# Mutating a nanobody against carbamoyl-phosphate synthase

The target is carbamoyl-phosphate synthase (glutamine-hydrolyzing) from Eubacteriales, possibly a single domain of it.

Target sequence: MGIAKTFPDALYKGIIATGIKLPKKGGAILMTVRDTDKPELIQLAEEFEKLGFELYATGKTANMLNNQGIATNAVKKIGEGEPNLLDLIESGKISLIINTPTKGRKPERDGFKIRRKAVEMSIPCLTSLDTARAVLECIKLGKNEKDLGVLDLSVFNN

Starting nanobody, numbered sequentially along the chain: QVQLQESGGGLVQAGGSLRLSCAASGTISNFFSMGWYRQAPGKERELVASINSDGKIFYADSVKGRFTISRDNAKNTVYLQMNSLKPEDTAVYYCAVRQEPENPGGSLERYWGQGTQVTVSS

Folding the sequences together gives this model.
Amino acid sequence: MGIAKTFPDALYKGIIATGIKLPKKGGAILMTVRDTDKPELIQLAEEFEKLGFELYATGKTANMLNNQGIATNAVKKIGEGEPNLLDLIESGKISLIINTPTKGRKPERDGFKIRRKAVEMSIPCLTSLDTARAVLECIKLGKNEKDLGVLDLSVFNN
Amino acid sequence: QVQLQESGGGLVQAGGSLRLSCAASGTISNFFSMGWYRQAPGKERELVASINSDGKIFYADSVKGRFTISRDNAKNTVYLQMNSLKPEDTAVYYCAVRQEPENPGGSLERYWGQGTQVTVSS
């Protein structure tokens, strides 16, 4: 009997412990990250794009990704007019949010509004790129396992 | 190897139109996206529009409603129709292709054209 090709237990348990609901292929990802996280985000965003996700980001994040050739829809921040990222979240289009807040009263207040809306809409909201990479690897394992056997990637709730 | 040849650039008055073409030659069976970038003097190169192998289209906010990307699959050619041109659209426009490498697991390969100058005058 060959070795069963299953989702690695440690990675799966880590995802369960965070309560993350894995997004399905073909959904949309909203990204707004602090400046120090932007270089690492480039690699993650290209990997999500390759998996078929539509990418959305605020201001400087969208500009940076597009400069790297990663097609990313720009969305307005809270207070920059309409439609903004809260309207986008309410639309039901977004399957995953990656928000790494900068320090400061306004960014922290905006981050709270984003996370609260995400809970209302039952959308996972990741606050670190380490967690975002873990989610990416879980999704990739699910794609690989279709050819080789059964993997149950269902799935953390928020 | 993919080779890209842009055409259709030139000088045009504000409010005018241009159509850019980019013909790709070589093997592109693994293509992921084709698109247009531009670089104005003193600025970073920016993505203007792209079309993925599955037909999904992207536009930068600055060109939405004015520019239209399309692709002729039989000719491996991507077009950029640029209407209602403004002086701020002045830039070198580059065609680019992103493609899966032959060996899976690597980053996408990128191929660039030489660029074509678009100048929009008052």

All structures and outcomes here are model predictions, and none has been tested in the lab.

## CDR3 and the target's charged helix

How does G105D affect the starting nanobody, our initial parent? The variant is predicted to underperform it. Gly105, in the binder's CDR3, has no steady contact with the target, yet with aspartate there the model cannot place the nanobody reliably. The contacts don't explain this, though the loop may need glycine's flexibility.

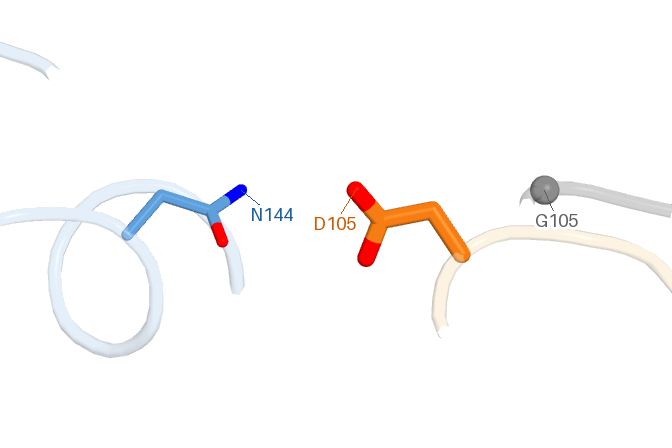
G105D near target Asn144, with the old residue in gray, the new one in orange and the target in blue. Throughout, dashed lines are the polar contacts of just the one model drawn; only those that persist from model to model count as bonds in the text.

What is the expected affinity change for E100P? A large decrease. Glu100 in CDR3 only brushes target Lys50, and the proline variant has no dependable binding pose. Proline removes a negative charge near that lysine and restricts the backbone, and either effect could contribute.

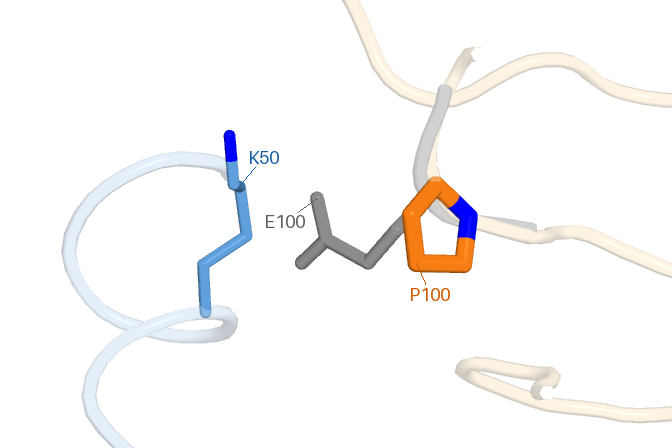
E100P overlaid on the parent's pose, beside target Lys50.

Would L108V be a step backward? Yes, predicted binding worsens sharply. Leu108 in CDR3 rests against Glu46 and Lys50 on a target helix, while the valine variant finds no convincing fit. Even charged side chains have carbon stems to pack against, and the shorter, beta-branched valine may not reach them.

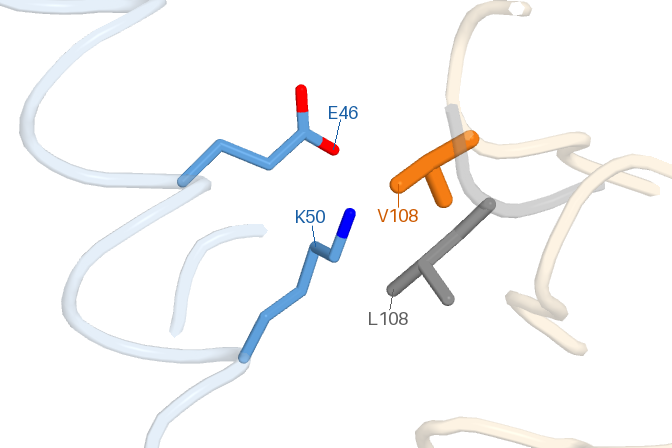
L108V with target Glu46 and Lys50.

Where does R98P stand relative to the parent? Far behind it in predicted binding. Arg98 in CDR3 forms salt bridges with target Glu46 and Glu49, and it also lies against target Gly69 and hydrogen-bonds to its backbone. Proline offers neither a charge nor a hydrogen-bond donor, which probably explains why the modelled complex becomes uncertain.

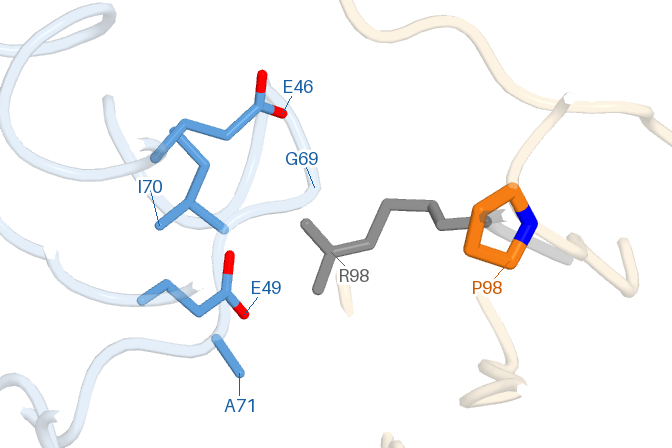
R98P overlaid on the parent's pose, with target Glu46, Glu49 and Gly69 to Ala71.

How does R98V compare with the parent? It is predicted to bind much more weakly. Valine spares the backbone proline's constraints, but it cannot make arginine's salt bridges or hydrogen bond either, and no clear pose emerges. Taken together, the two variants suggest that losing arginine is the main problem.

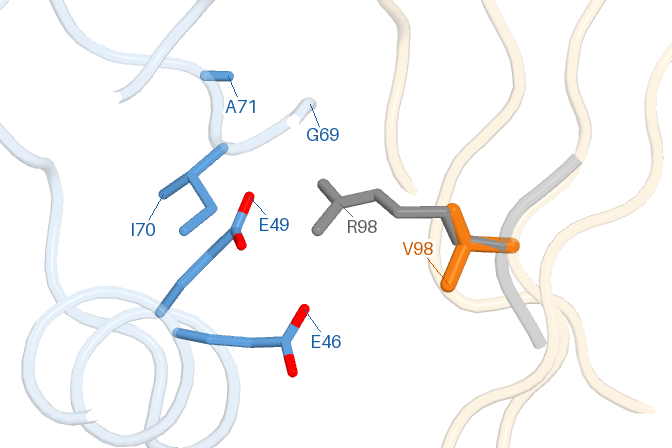
R98V overlaid on the parent's pose, with target Glu46, Glu49 and Gly69 to Ala71.

What change in affinity should we expect from S107Y? The model predicts a decrease. Ser107 in CDR3 grazes target Glu46, and with tyrosine the nanobody's placement is unclear. A large ring may crowd this part of the loop, although such a faint contact offers little evidence.

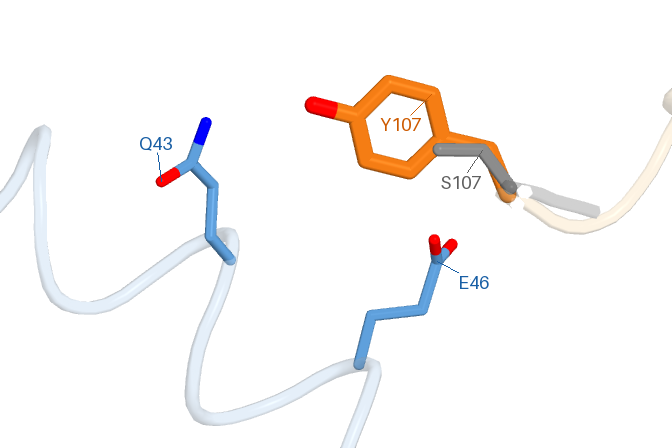
S107Y overlaid on the parent's pose, near target Gln43 and Glu46.

Would L108E set the binder back? Yes, computed binding is far worse. The leucine that lies against target Glu46 and Lys50 becomes an acid, and the variant has no trustworthy pose. Glutamate could in principle pair with the lysine, but lost hydrophobic packing and repulsion from Glu46 may outweigh that.

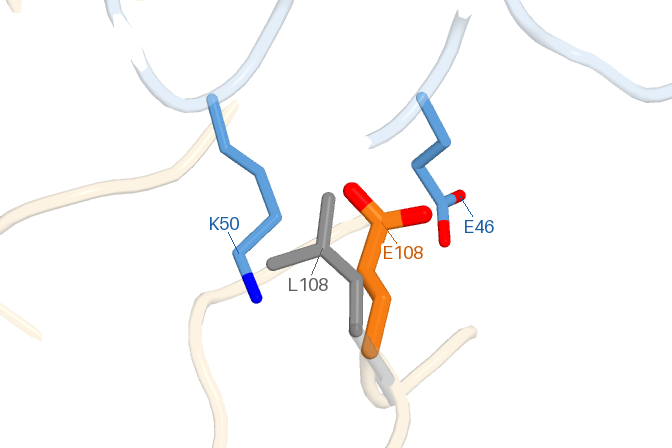
L108E overlaid on the parent's pose, with target Glu46 and Lys50.

## Side chains across CDR2 and CDR3

Where does F58E land against the parent? A long way behind, according to the prediction. Phe58 in the binder's CDR2 covers target Ala71, Thr72 and Asn73, where a loop runs into a strand. Glutamate swaps that flat face for a charge that prefers water, a plausible reason the model no longer settles on a complex.

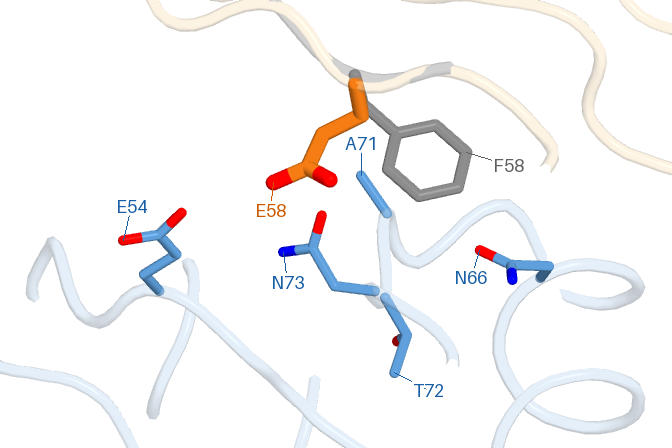
F58E overlaid on the parent's pose, with target Glu54, Asn66 and Ala71 to Asn73.

What does L108F do to the binder? It is predicted to underperform the parent badly. Leucine's fit against target Glu46 and Lys50 gives way to an uncertain pose. Phenylalanine and valine are both hydrophobic, so this CDR3 position seems to depend on shape as well as greasiness.

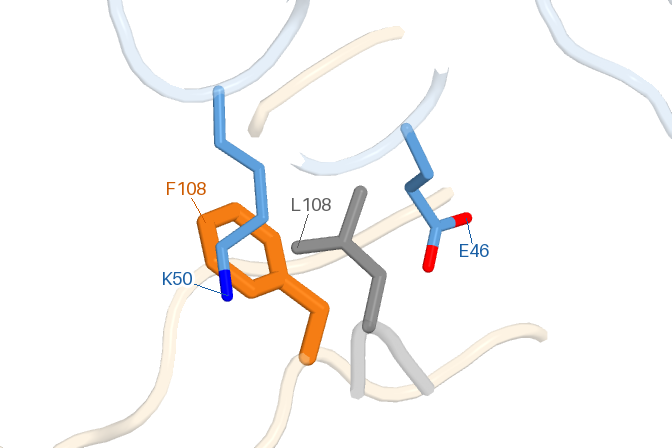
L108F overlaid on the parent's pose, with target Glu46 and Lys50.

Which way is affinity expected to move with S50K? Down. The binder's Ser50, in CDR2, makes only glancing contact with target Ala71, and the lysine variant cannot be placed with confidence. Target Glu49 is nearby as a possible partner, but there may be too little room for a long, charged side chain.

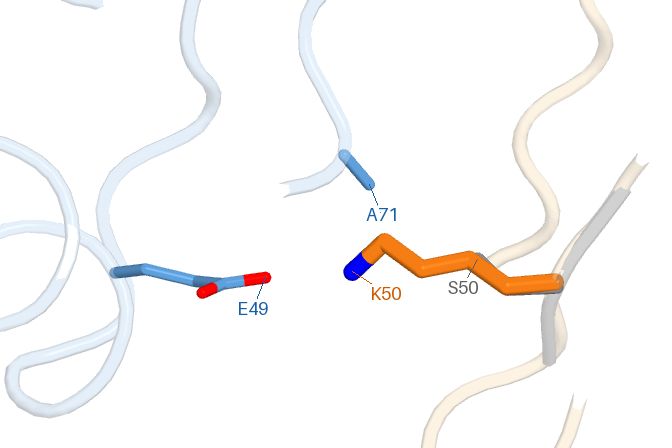
S50K overlaid on the parent's pose, near target Glu49 and Ala71.

Is E100L a step backward? Yes, a large one in predicted binding. Like proline, leucine removes the CDR3 acid beside target Lys50 and leaves the pose unresolved. Because leucine is much easier on the backbone, the lost charge is the likelier common cause.

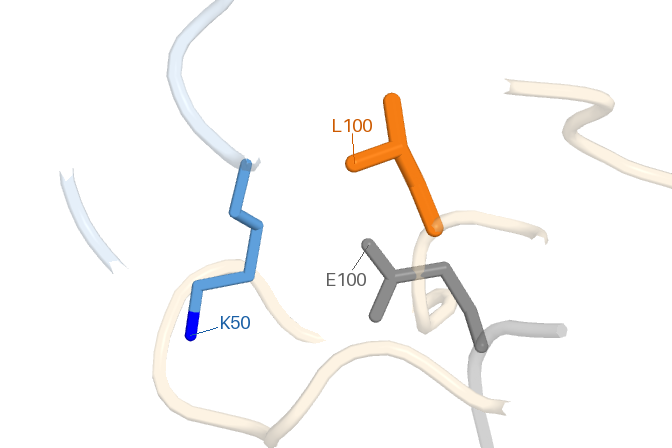
E100L beside target Lys50.

## CDR2 near target Gly52 and Asn73

Where does K56Y rank relative to the parent? Far behind in computed binding. Lys56 in CDR2 only skims target Gly52, yet tyrosine leaves the model without a reliable complex. That contact doesn't account for so large a loss, although longer-range attraction between the lysine and target Glu54 might play a part.

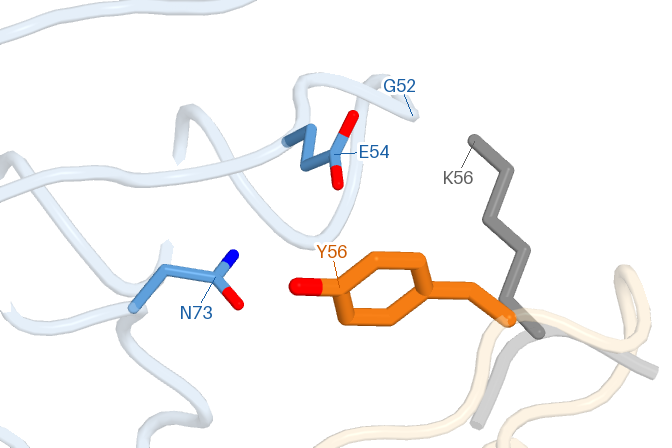
K56Y overlaid on the parent's pose, with target Gly52, Glu54 and Asn73.

How does K56F fare? It too is predicted to fall far short of the parent. The light touch on target Gly52 again gives way to an ill-defined pose. Phenylalanine lacks tyrosine's hydroxyl, so the trouble probably lies in what the two share: a bulky ring and no positive charge.

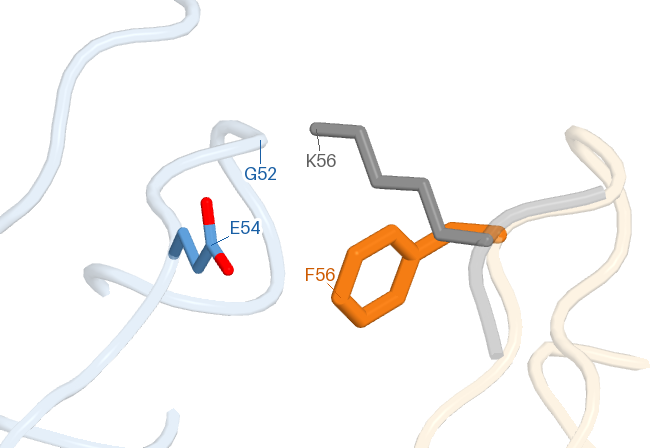
K56F near target Gly52 and Glu54.

What is the expected affinity change for F58W? An increase, and this variant becomes the parent. Like phenylalanine, the binder's Trp58 lies against target Ala71 and Thr72, but it also reaches Asn66 and hydrogen-bonds to Asn73, where there was only packing before. A broader ring system with a hydrogen-bond donor seems well suited to a patch bordered by asparagines.

Elsewhere, binder Leu108 gains a backbone hydrogen bond to target Glu46, and binder Glu44 loses its hydrogen bond to target Asn67. The benefit may therefore not be entirely local.

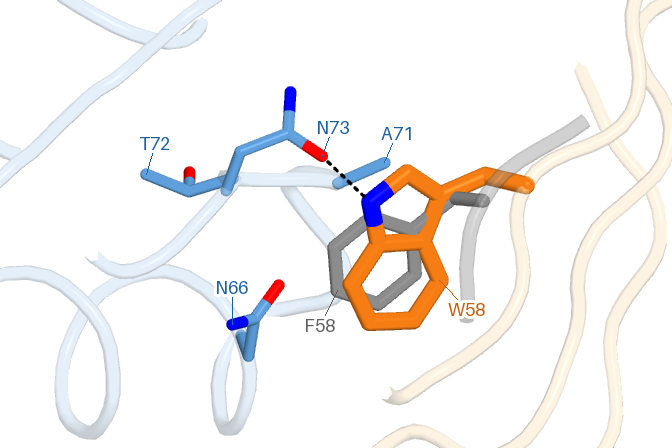
F58W with target Asn66, Ala71, Thr72 and Asn73.

## The helix face from Glu46 to Lys50

Would adding L108K to the Trp58 parent be a step backward? Yes, modelled binding drops steeply. In this parent, Leu108 sits against target Glu46 and Lys50 and has that backbone hydrogen bond, whereas the lysine variant yields no credible pose. Lysine might attract Glu46, but it may also repel Lys50, and it lacks leucine's branched, nonpolar tip.

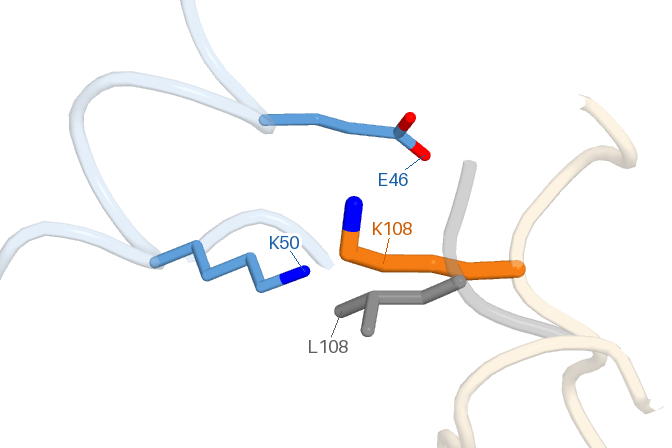
L108K with target Glu46 and Lys50.

Where does N52K stand relative to the Trp58 parent? Ahead of it in predicted binding, so the mutation is kept. Asn52 in the binder's CDR2 has no lasting target contact, while Lys52 lies along target Glu49 and forms a salt bridge with it. The added reach and charge probably explain the gain. Placement evidently matters too, since lysine at binder position 50 lowers predicted binding.

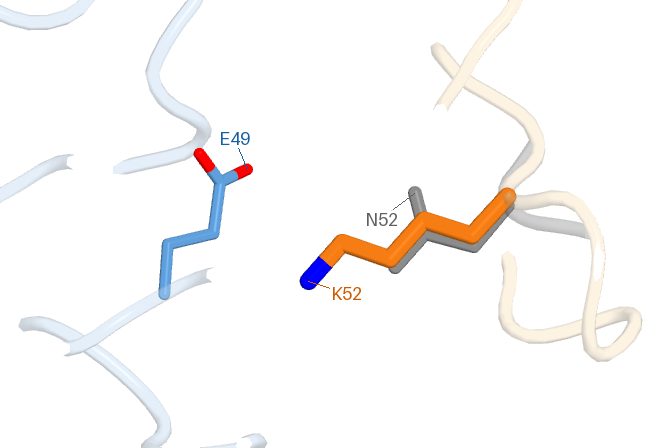
N52K with target Glu49.

## What this target wants from a binder

The best design carries F58W and N52K. It is predicted to bind far better than the starting nanobody, with a confidently modelled interface.

Final sequence: QVQLQESGGGLVQAGGSLRLSCAASGTISNFFSMGWYRQAPGKERELVASIKSDGKIWYADSVKGRFTISRDNAKNTVYLQMNSLKPEDTAVYYCAVRQEPENPGGSLERYWGQGTQVTVSS

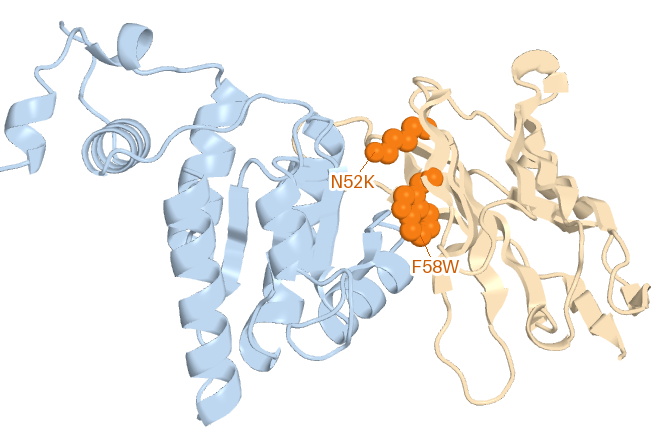
The final complex, with the target in pale blue, the nanobody in pale orange and its Lys52 and Trp58 side chains as orange spheres.

The predictions favor complementary charges along the target helix. In the final model, binder Arg98 pairs with target Glu46 and Glu49, binder Arg110 with Glu46, and binder Lys52 with Glu49. Binder Glu100 supplies the opposite charge, now in a salt bridge with target Lys50. Arg98 and Arg110 also hydrogen-bond to the target backbone, at Gly69 and Gln68 respectively.

They also favor closely fitted packing. Binder position 58 does best with tryptophan, spread over target Asn66 and Ala71 to Asn73. At position 108, leucine beats smaller, aromatic, acidic and basic replacements. The binder's Phe32 in CDR1 and its framework residues Tyr37 and Leu47 add further packing, although, like Arg110, they are not probed by any variant.

The predictions argue against removing the charges at binder positions 98 and 100, or putting an acid at 58 or 105, an aromatic ring at 56 or 107, or lysine at 50. Several of these positions hardly touch the target, so a sparse contact is no guarantee that a residue is free to change.